The target is large ribosomal subunit protein uL24 from bacteria.

Target sequence: MQRIQSGDQVEVTTGKDRGKRGQVMRVIKADRSVVVDGINIVKRHQRPMPPMQPGGIIEMPAPLAESNVMVVCPHCDQATRVGYRILDDGSKGRLCKQCEEIIGQD

Starting minibinder sequence: DRFMRWMDSLGDEQTYAMWRIMFIPEIPVDELARDVAKYGVAERFVELLRADPAPEAQRLLRRLERALREGDAMRAGRLVVRHVHEAMSQ

Modelled complex:
């Protein structure tokens, strides 16, 4: 089960964006990385070449290593480590270690 | 922007493969092409090309579809990588 899931609020724990929060847009399993909205923005010029048009400056959130973010629990609003628990219906849930509520993807 | 909408439609590993092509030009072409092949990015790029009437896009489409039809995943991957590199080159 992934510690960080799409839609999670996360807080950046290191680097120039330390302390900032954003929503996880994508989880990249192969690289153990996440893409977080508004965080780690990079820019590069693109020529107007089909099918990549129009040209200009493109901006994208660059992937961040999972180790550089913590999940923000929606129940207690704290950046937290998570545990895991088998629920009564047999599914696996993420447990906030601060407030012991289940963190759902909703 | 059709290209950005197409990027938004990709799976997570496909998006990462494209991001590396676009933002890290130092990675060898064959390494990038391997990821394109592994994650099926060339097949997704065909969708983007089919929507673009420009002669350049249609020429690339024919080459890319041929490579895929022949099962030459690395040639397909290199076609995508080189085209994107040219668009991102200074």
């Amino acid at each position: 089960m992934q510690r960080i899931q799409s839609g999670d609020q996360v807080e950046v724990t290191t680097g120039k964006d330390r302390g900032k929060r954003g929503q996880v847009m994508r989880v990249i399993k192969a690289d153990r990385s996440v893409v977080v909205d508004g965080i780690n923005i990079v820019k590069r010029h693109q020529r107007p070449m089909p099918p990549m048009q129009p040209g200009g400056i493109i901006e994208m959130p660059a992937p961040l290593a999972e180790s550089n973010v913590m999940v923000v629990c929606p129940h207690c609003d704290q950046a937290t480590r998570v545990g895991y628990r088998i629920l009564d219906d047999g599914s696996k849930g993420r447990l906030c270690k601060q407030c012991e509520e289940i963190i759902g993807q909703d | 922007d059709r290209f950005m909408r197409w990027m938004d439609s990709l799976g997570d590993e496909q998006t990462y493969a494209m991001w590396r092509i676009m933002f890290i030009p130092e990675i060898p072409v064959d390494e990038l092409a391997r990821d394109v092949a592994k994650y099926g990015v060339a097949e997704r790029f065909v969708e983007l090309l089919r929507a673009d009437p420009a002669p350049e896009a249609q020429r690339l489409l024919r080459r890319l579809e041929r490579a895929l039809r022949e099962g030459d995943a690395m040639r397909a991957g290199r076609l995508v990588v080189r085209h994107v590199h040219e668009a991102m080159s200074q």

Every structure and outcome here comes from computation, not from measurement.

What does glutamate in place of Ile24, in a binder loop, do?

Prediction: The edit is expected to enhance affinity, and this mutant becomes the template, the design on which further edits are made. Neither side chain keeps a steady hold on the target, so contacts do not explain the gain. A charged residue may simply suit this loop better than a hydrophobic one.

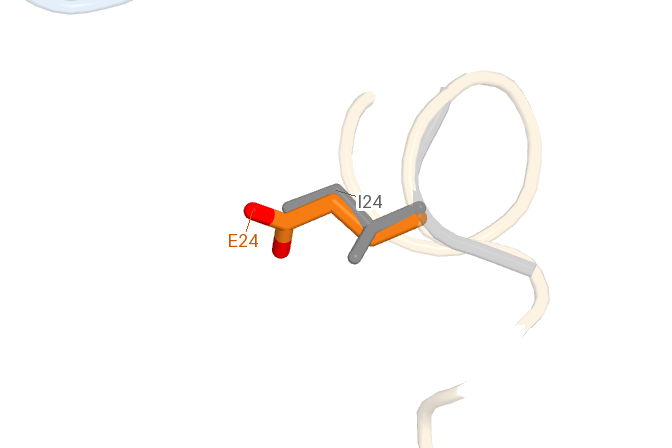
Glutamate (orange) in place of Ile24 (gray), with no target residue, otherwise drawn in blue, near enough to appear. These views use one predicted model apiece and draw its polar contacts as dashes; the text follows the consensus of the predictions, so the two can differ.

How does valine in place of Glu56, in the binder's fifth helix, fare?

Prediction: Affinity is expected to stay about the same, and the template keeps Glu56. Glutamate only grazes the target's Met49 and Pro50, while valine rests against Pro50. That small nonpolar contact seems to add little.

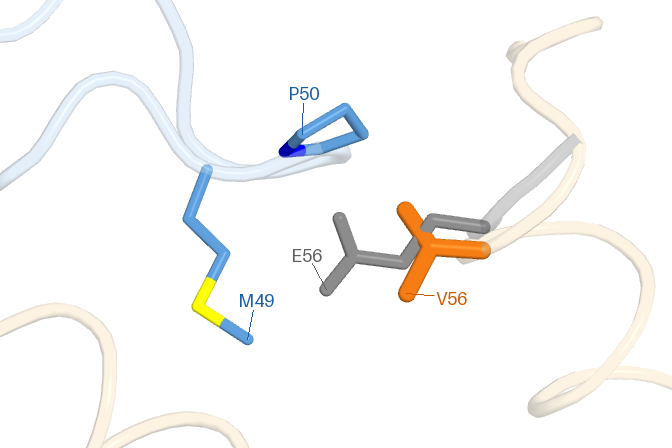
Valine in place of Glu56, beside target Met49 and Pro50.

What follows from leucine in place of Asp52, in the loop after the binder's fourth helix?

Prediction: This edit is expected to reduce affinity greatly, so Asp52 stays. Aspartate lies against the target's Pro51, but the mutant cannot be placed reliably on the target, leaving its contacts unknown. Aspartate often stabilizes turns by hydrogen bonding to nearby backbone, a possible role here that leucine could not fill.

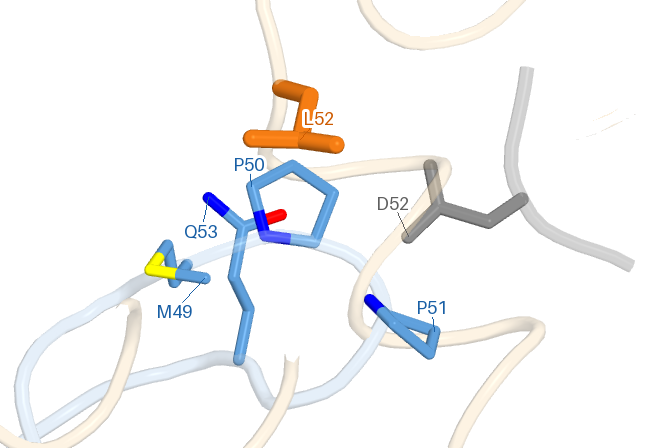
Leucine in place of Asp52, overlaid on the template's pose, with target Met49, Pro50, Pro51 and Gln53.

What if the binder's sixth helix carries both tyrosine in place of His83 and phenylalanine in place of Met88?

Prediction: Together they are expected to enhance affinity, and both enter the template. Tyr83 keeps histidine's contact with target Met49 and its hydrogen bond to the backbone of Pro50, and adds packing against Pro50 and Met52. Phe88 keeps the backbone hydrogen bond to target Arg44 and the packing against Arg44 and Gln46, and also reaches His45 and Ile58. Nearby, binder Glu86 gains a salt bridge with target Arg47. The larger aromatic side chains plausibly cover more surface, though neither edit can be credited alone.

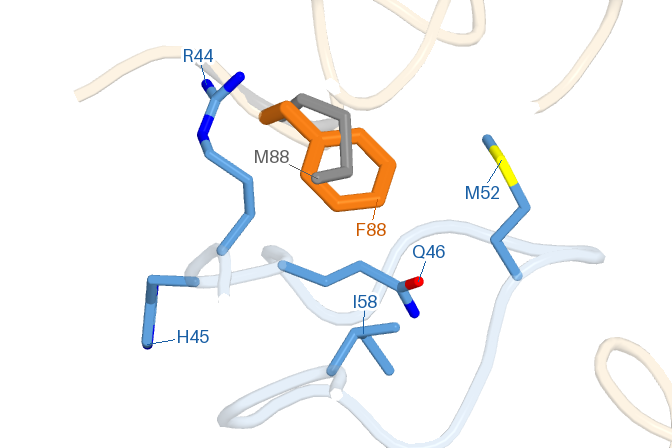
Phenylalanine in place of Met88, with target Arg44, His45, Gln46, Met52 and Ile58.

How does the binder respond to valine in place of Leu49, in its fourth helix?

Prediction: Little change in affinity is expected, and Leu49 is retained. Valine still meets the target's Pro51. Binder Phe45 loses touch with that proline while binder Asp52 picks up target Pro50, shifts that may roughly cancel.

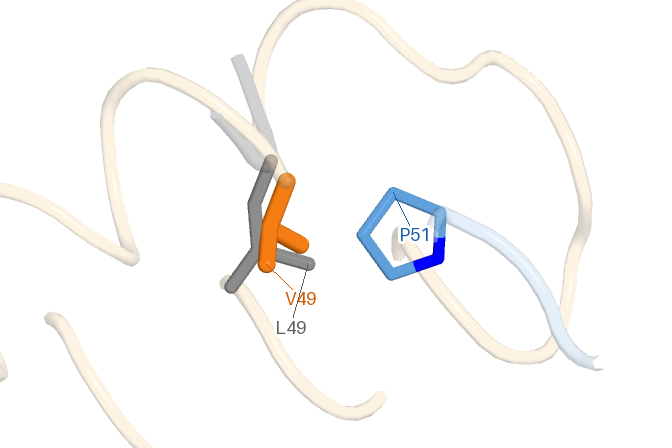
Valine in place of Leu49, next to target Pro51.

What happens with glutamine in place of the binder's Phe88?

Prediction: Reduced affinity is expected, so the template stands. Glutamine hydrogen bonds to target Gln46 but gives up the ring's packing on Arg44, His45, Gln46 and Ile58. The backbone hydrogen bonds from binder positions 88 and 22 to target Arg44 also disappear, as does binder Met4's contact with target Met60. A new polar bond apparently cannot repay these losses.

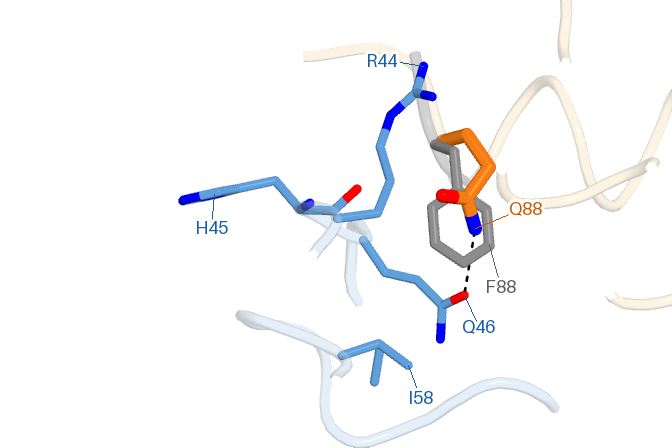
Glutamine in place of Phe88, among target Arg44, His45, Gln46 and Ile58.

And isoleucine in place of Phe88?

Prediction: This mutant is expected to reduce affinity sharply and is set aside. Isoleucine touches only target Arg44, without the backbone hydrogen bond. Binder Trp19 and Pro25 gain contacts with target Val42 and Arg44, respectively, but binder Glu13 loses its bond to the backbone of target Lys29. Since isoleucine fares worse than polar glutamine, hydrophobicity alone seems insufficient. Its short, beta-branched shape may suit neither the site nor the helix.

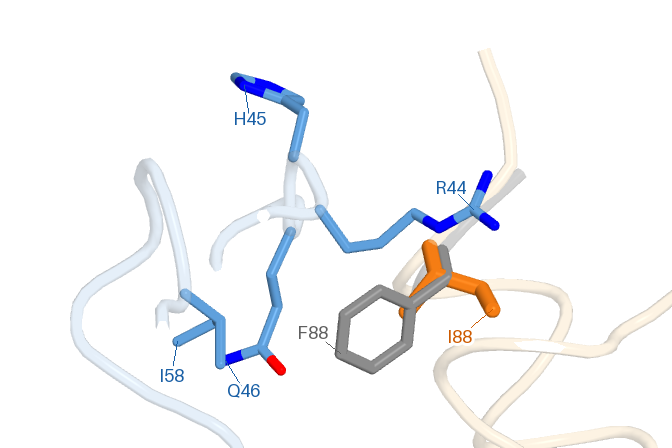
Isoleucine in place of Phe88, with target Arg44, His45, Gln46 and Ile58.

What comes of leucine in place of Ala87, in the binder's sixth helix?

Prediction: A large reduction in affinity is expected, and Ala87 remains. Alanine nestles against target Met49 and Met52 while its backbone hydrogen bonds to the backbone of target Arg47. No trustworthy arrangement emerges for the mutant complex, so the cause is uncertain, but such a close approach probably leaves no room for leucine.

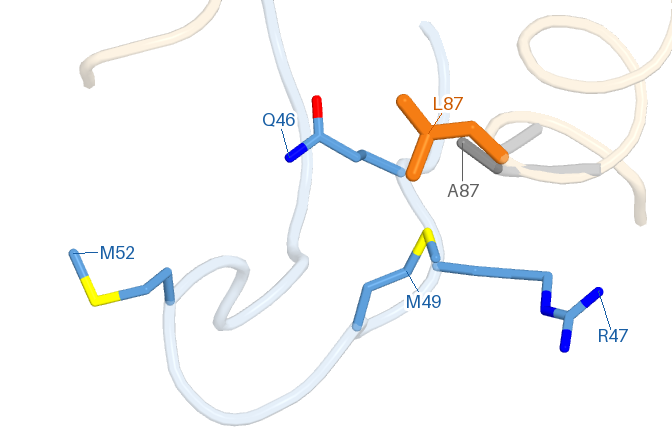
Leucine in place of Ala87, with target Gln46, Arg47, Met49 and Met52.

How does asparagine in place of the binder's Tyr83 compare?

Prediction: It is expected to reduce affinity, so Tyr83 is kept. Asparagine preserves the hydrogen bond to the backbone of target Pro50 but loses the packing on Met49, Pro50 and Met52. Elsewhere, binder Met4 reaches target Ile58 and binder Phe23 leaves target Lys43. The comparison suggests that the ring's cover of this nonpolar loop matters beyond the hydrogen bond.

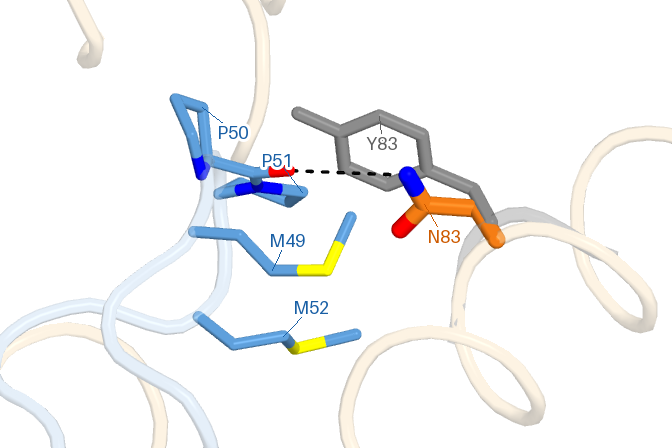
Asparagine in place of Tyr83, beside target Met49, Pro50, Pro51 and Met52.

What about leucine in place of Met22, in the binder's second helix, with glutamine in place of Glu86, in its sixth?

Prediction: The pair is expected to reduce affinity, and neither is carried forward. Leu22 keeps the backbone hydrogen bond to target Arg44 but no longer reaches Met60. Gln86 still lies against target Met49, but trades the salt bridge with Arg47 for a backbone hydrogen bond. Binder Met4 shifts from target Met60 to Ile58, and binder Glu13 and Val84 lose contacts with target Lys29 and Met52, respectively. Lost packing, lost charge pairing or both could be responsible.

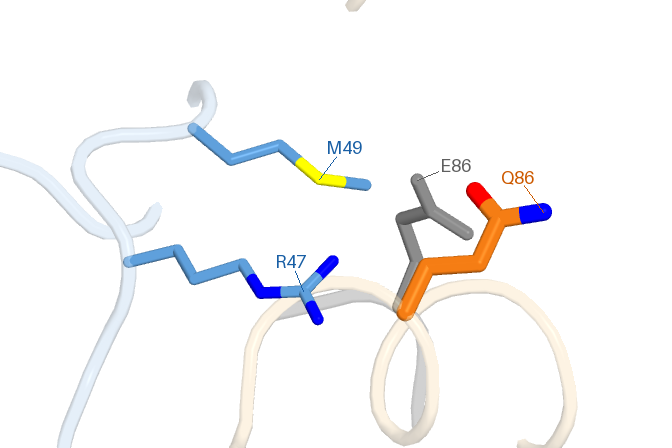
Glutamine in place of Glu86, with target Arg47 and Met49.

What does phenylalanine in place of the binder's Met22 do?

Prediction: It is expected to reduce affinity severely, and the template keeps Met22. Methionine leans on target Met60 and makes a backbone hydrogen bond to Arg44, whereas the mutant's placement is too uncertain to read. A slender, flexible chain may fit here in a way that a rigid ring, and perhaps branched leucine, cannot.

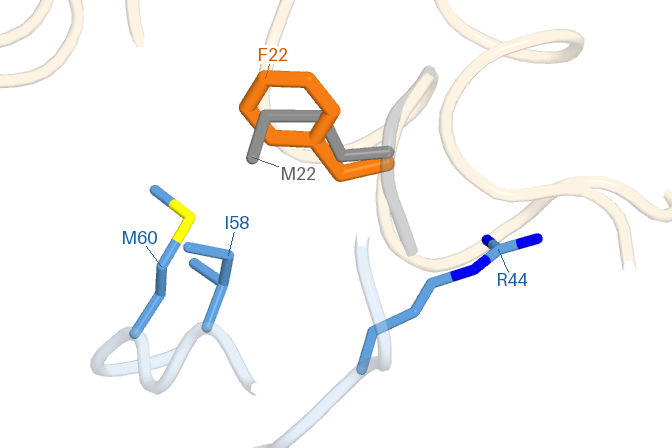
Phenylalanine in place of Met22, near target Arg44, Ile58 and Met60.

How does the binder fare with glutamine in place of Arg2, in its first helix, and leucine in place of Phe88?

Prediction: Greatly reduced affinity is expected, and both edits are dropped. Position 2 only brushes target Gln53 with either residue. Leu88 retains packing on target Gln46 alone and loses the backbone hydrogen bond to Arg44. Binder Met4 and Phe45 also part from target Met60 and Pro51, respectively. Losing the ring is the likelier cause, given the other mutants at position 88, although this pair does not isolate it.

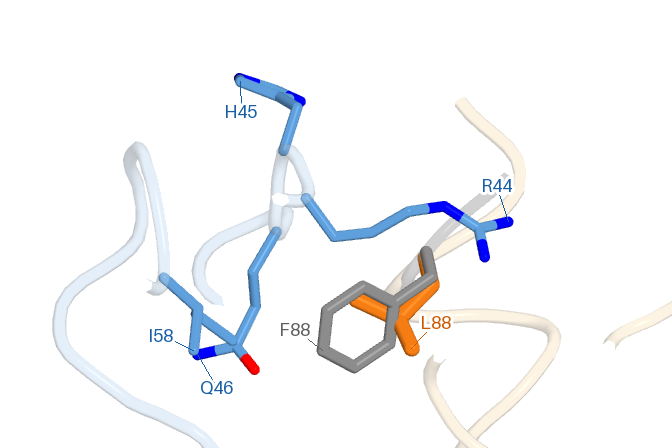
Leucine in place of Phe88, with target Arg44, His45, Gln46 and Ile58.

What if the binder's fourth helix has alanine in place of Leu48 and phenylalanine in place of Leu49?

Prediction: These edits are expected to reduce affinity, so both leucines stay. Each leucine touches target Pro51 in the template. Phe49 maintains that contact, but Ala48 makes no lasting one. Shortening position 48 may open the hydrophobic cradle around the proline, though a poor fit of the new ring is also possible.

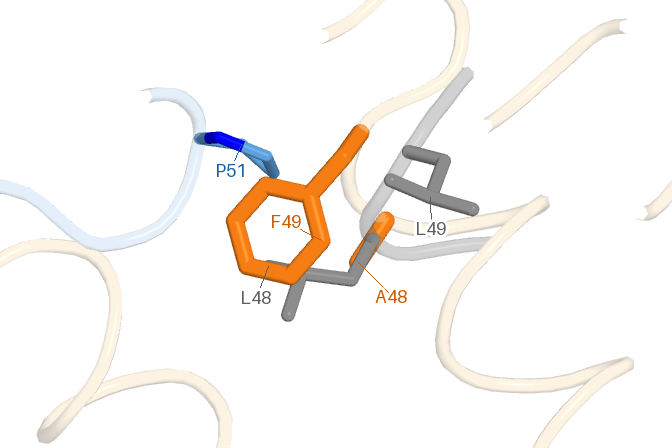
Phenylalanine in place of Leu49 and alanine in place of Leu48, with target Pro51.

What follows from aspartate in place of Glu13, in the binder's second helix?

Prediction: The edit is expected to reduce affinity and is not kept. Glutamate hydrogen bonds to the backbone of target Lys29 and Ala30, whereas aspartate only skims those residues and Ile28. Binder Met4 gains a contact with target Ile58. With the charge unchanged, the likely problem is reach, since aspartate is one methylene shorter.

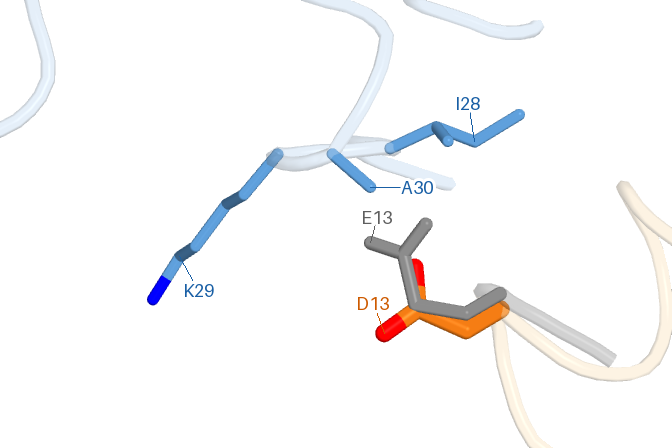
Aspartate in place of Glu13, near target Ile28, Lys29 and Ala30.

What happens with tryptophan in place of Thr15, in the same binder helix?

Prediction: This edit is expected to enhance affinity greatly, and the mutant becomes the template. Threonine touches only target Arg26, through packing and a hydrogen bond. Tryptophan gives up that bond but spreads across Arg26, Ile28, Val35, Met60 and Pro63. Binder Asp12 gains a hydrogen bond to the backbone of target Val27, while binder Glu86 loses its salt bridge with target Arg47. Covering a largely hydrophobic patch with the broad indole ring appears to outweigh the polar losses.

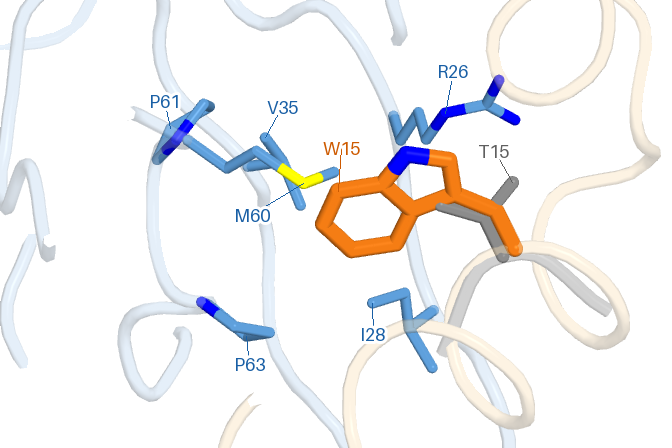
Tryptophan in place of Thr15, with target Arg26, Ile28, Val35, Met60, Pro61 and Pro63.

How does serine in place of the binder's Glu86 compare?

Prediction: Affinity is expected to be essentially unchanged, and Glu86 stays. Serine still contacts target Met49 and adds a backbone hydrogen bond to Arg47. This template already lacks the salt bridge, which may be why the charge is dispensable.

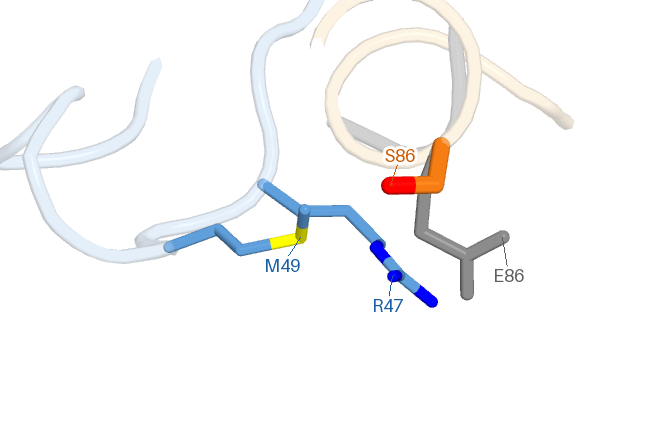
Serine in place of Glu86, beside target Arg47 and Met49.

The best design overall carries tryptophan in place of Thr15, glutamate in place of Ile24, tyrosine in place of His83 and phenylalanine in place of Met88. Together these edits are expected to enhance affinity greatly over the starting design, and the interface is modelled with confidence.

Final sequence: DRFMRWMDSLGDEQWYAMWRIMFEPEIPVDELARDVAKYGVAERFVELLRADPAPEAQRLLRRLERALREGDAMRAGRLVVRYVHEAFSQ

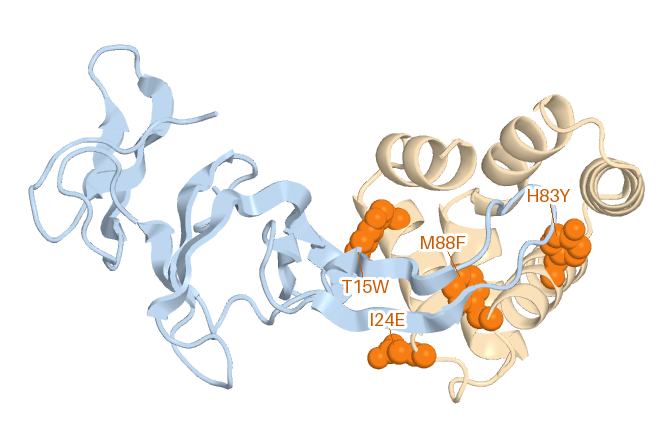
The whole final complex, with the target pale blue, the binder pale orange and the side chains that differ from the start as orange spheres.

Against this target, the predictions favor broad aromatic side chains at binder positions 15, 83 and 88. Tryptophan at 15 covers the target's patch around Ile28, Val35, Met60 and Pro63. Tyrosine at 83 lies along target Met49, Pro50 and Met52, and phenylalanine at 88 spans target Arg44 to Gln46 and Ile58. Binder Tyr16, Trp19 and Phe23 add further aromatic packing, and binder Asp12 pairs with target Arg26, though no mutant tests these.

Around those rings, the predictions favor a binder with long-reaching glutamate at 13, flexible methionine at 22 and small alanine at 87, along with Leu48 and Asp52 beside the target's Pro51. They also prefer glutamate to isoleucine at 24, for reasons the contacts do not reveal. Binder positions 49 and 56 tolerate valine, and 86 tolerates serine. The edits they disfavor are replacing the rings at 83 or 88 with nonaromatic side chains, adding bulk at 22 or 87, shortening Glu13, and putting leucine at 52.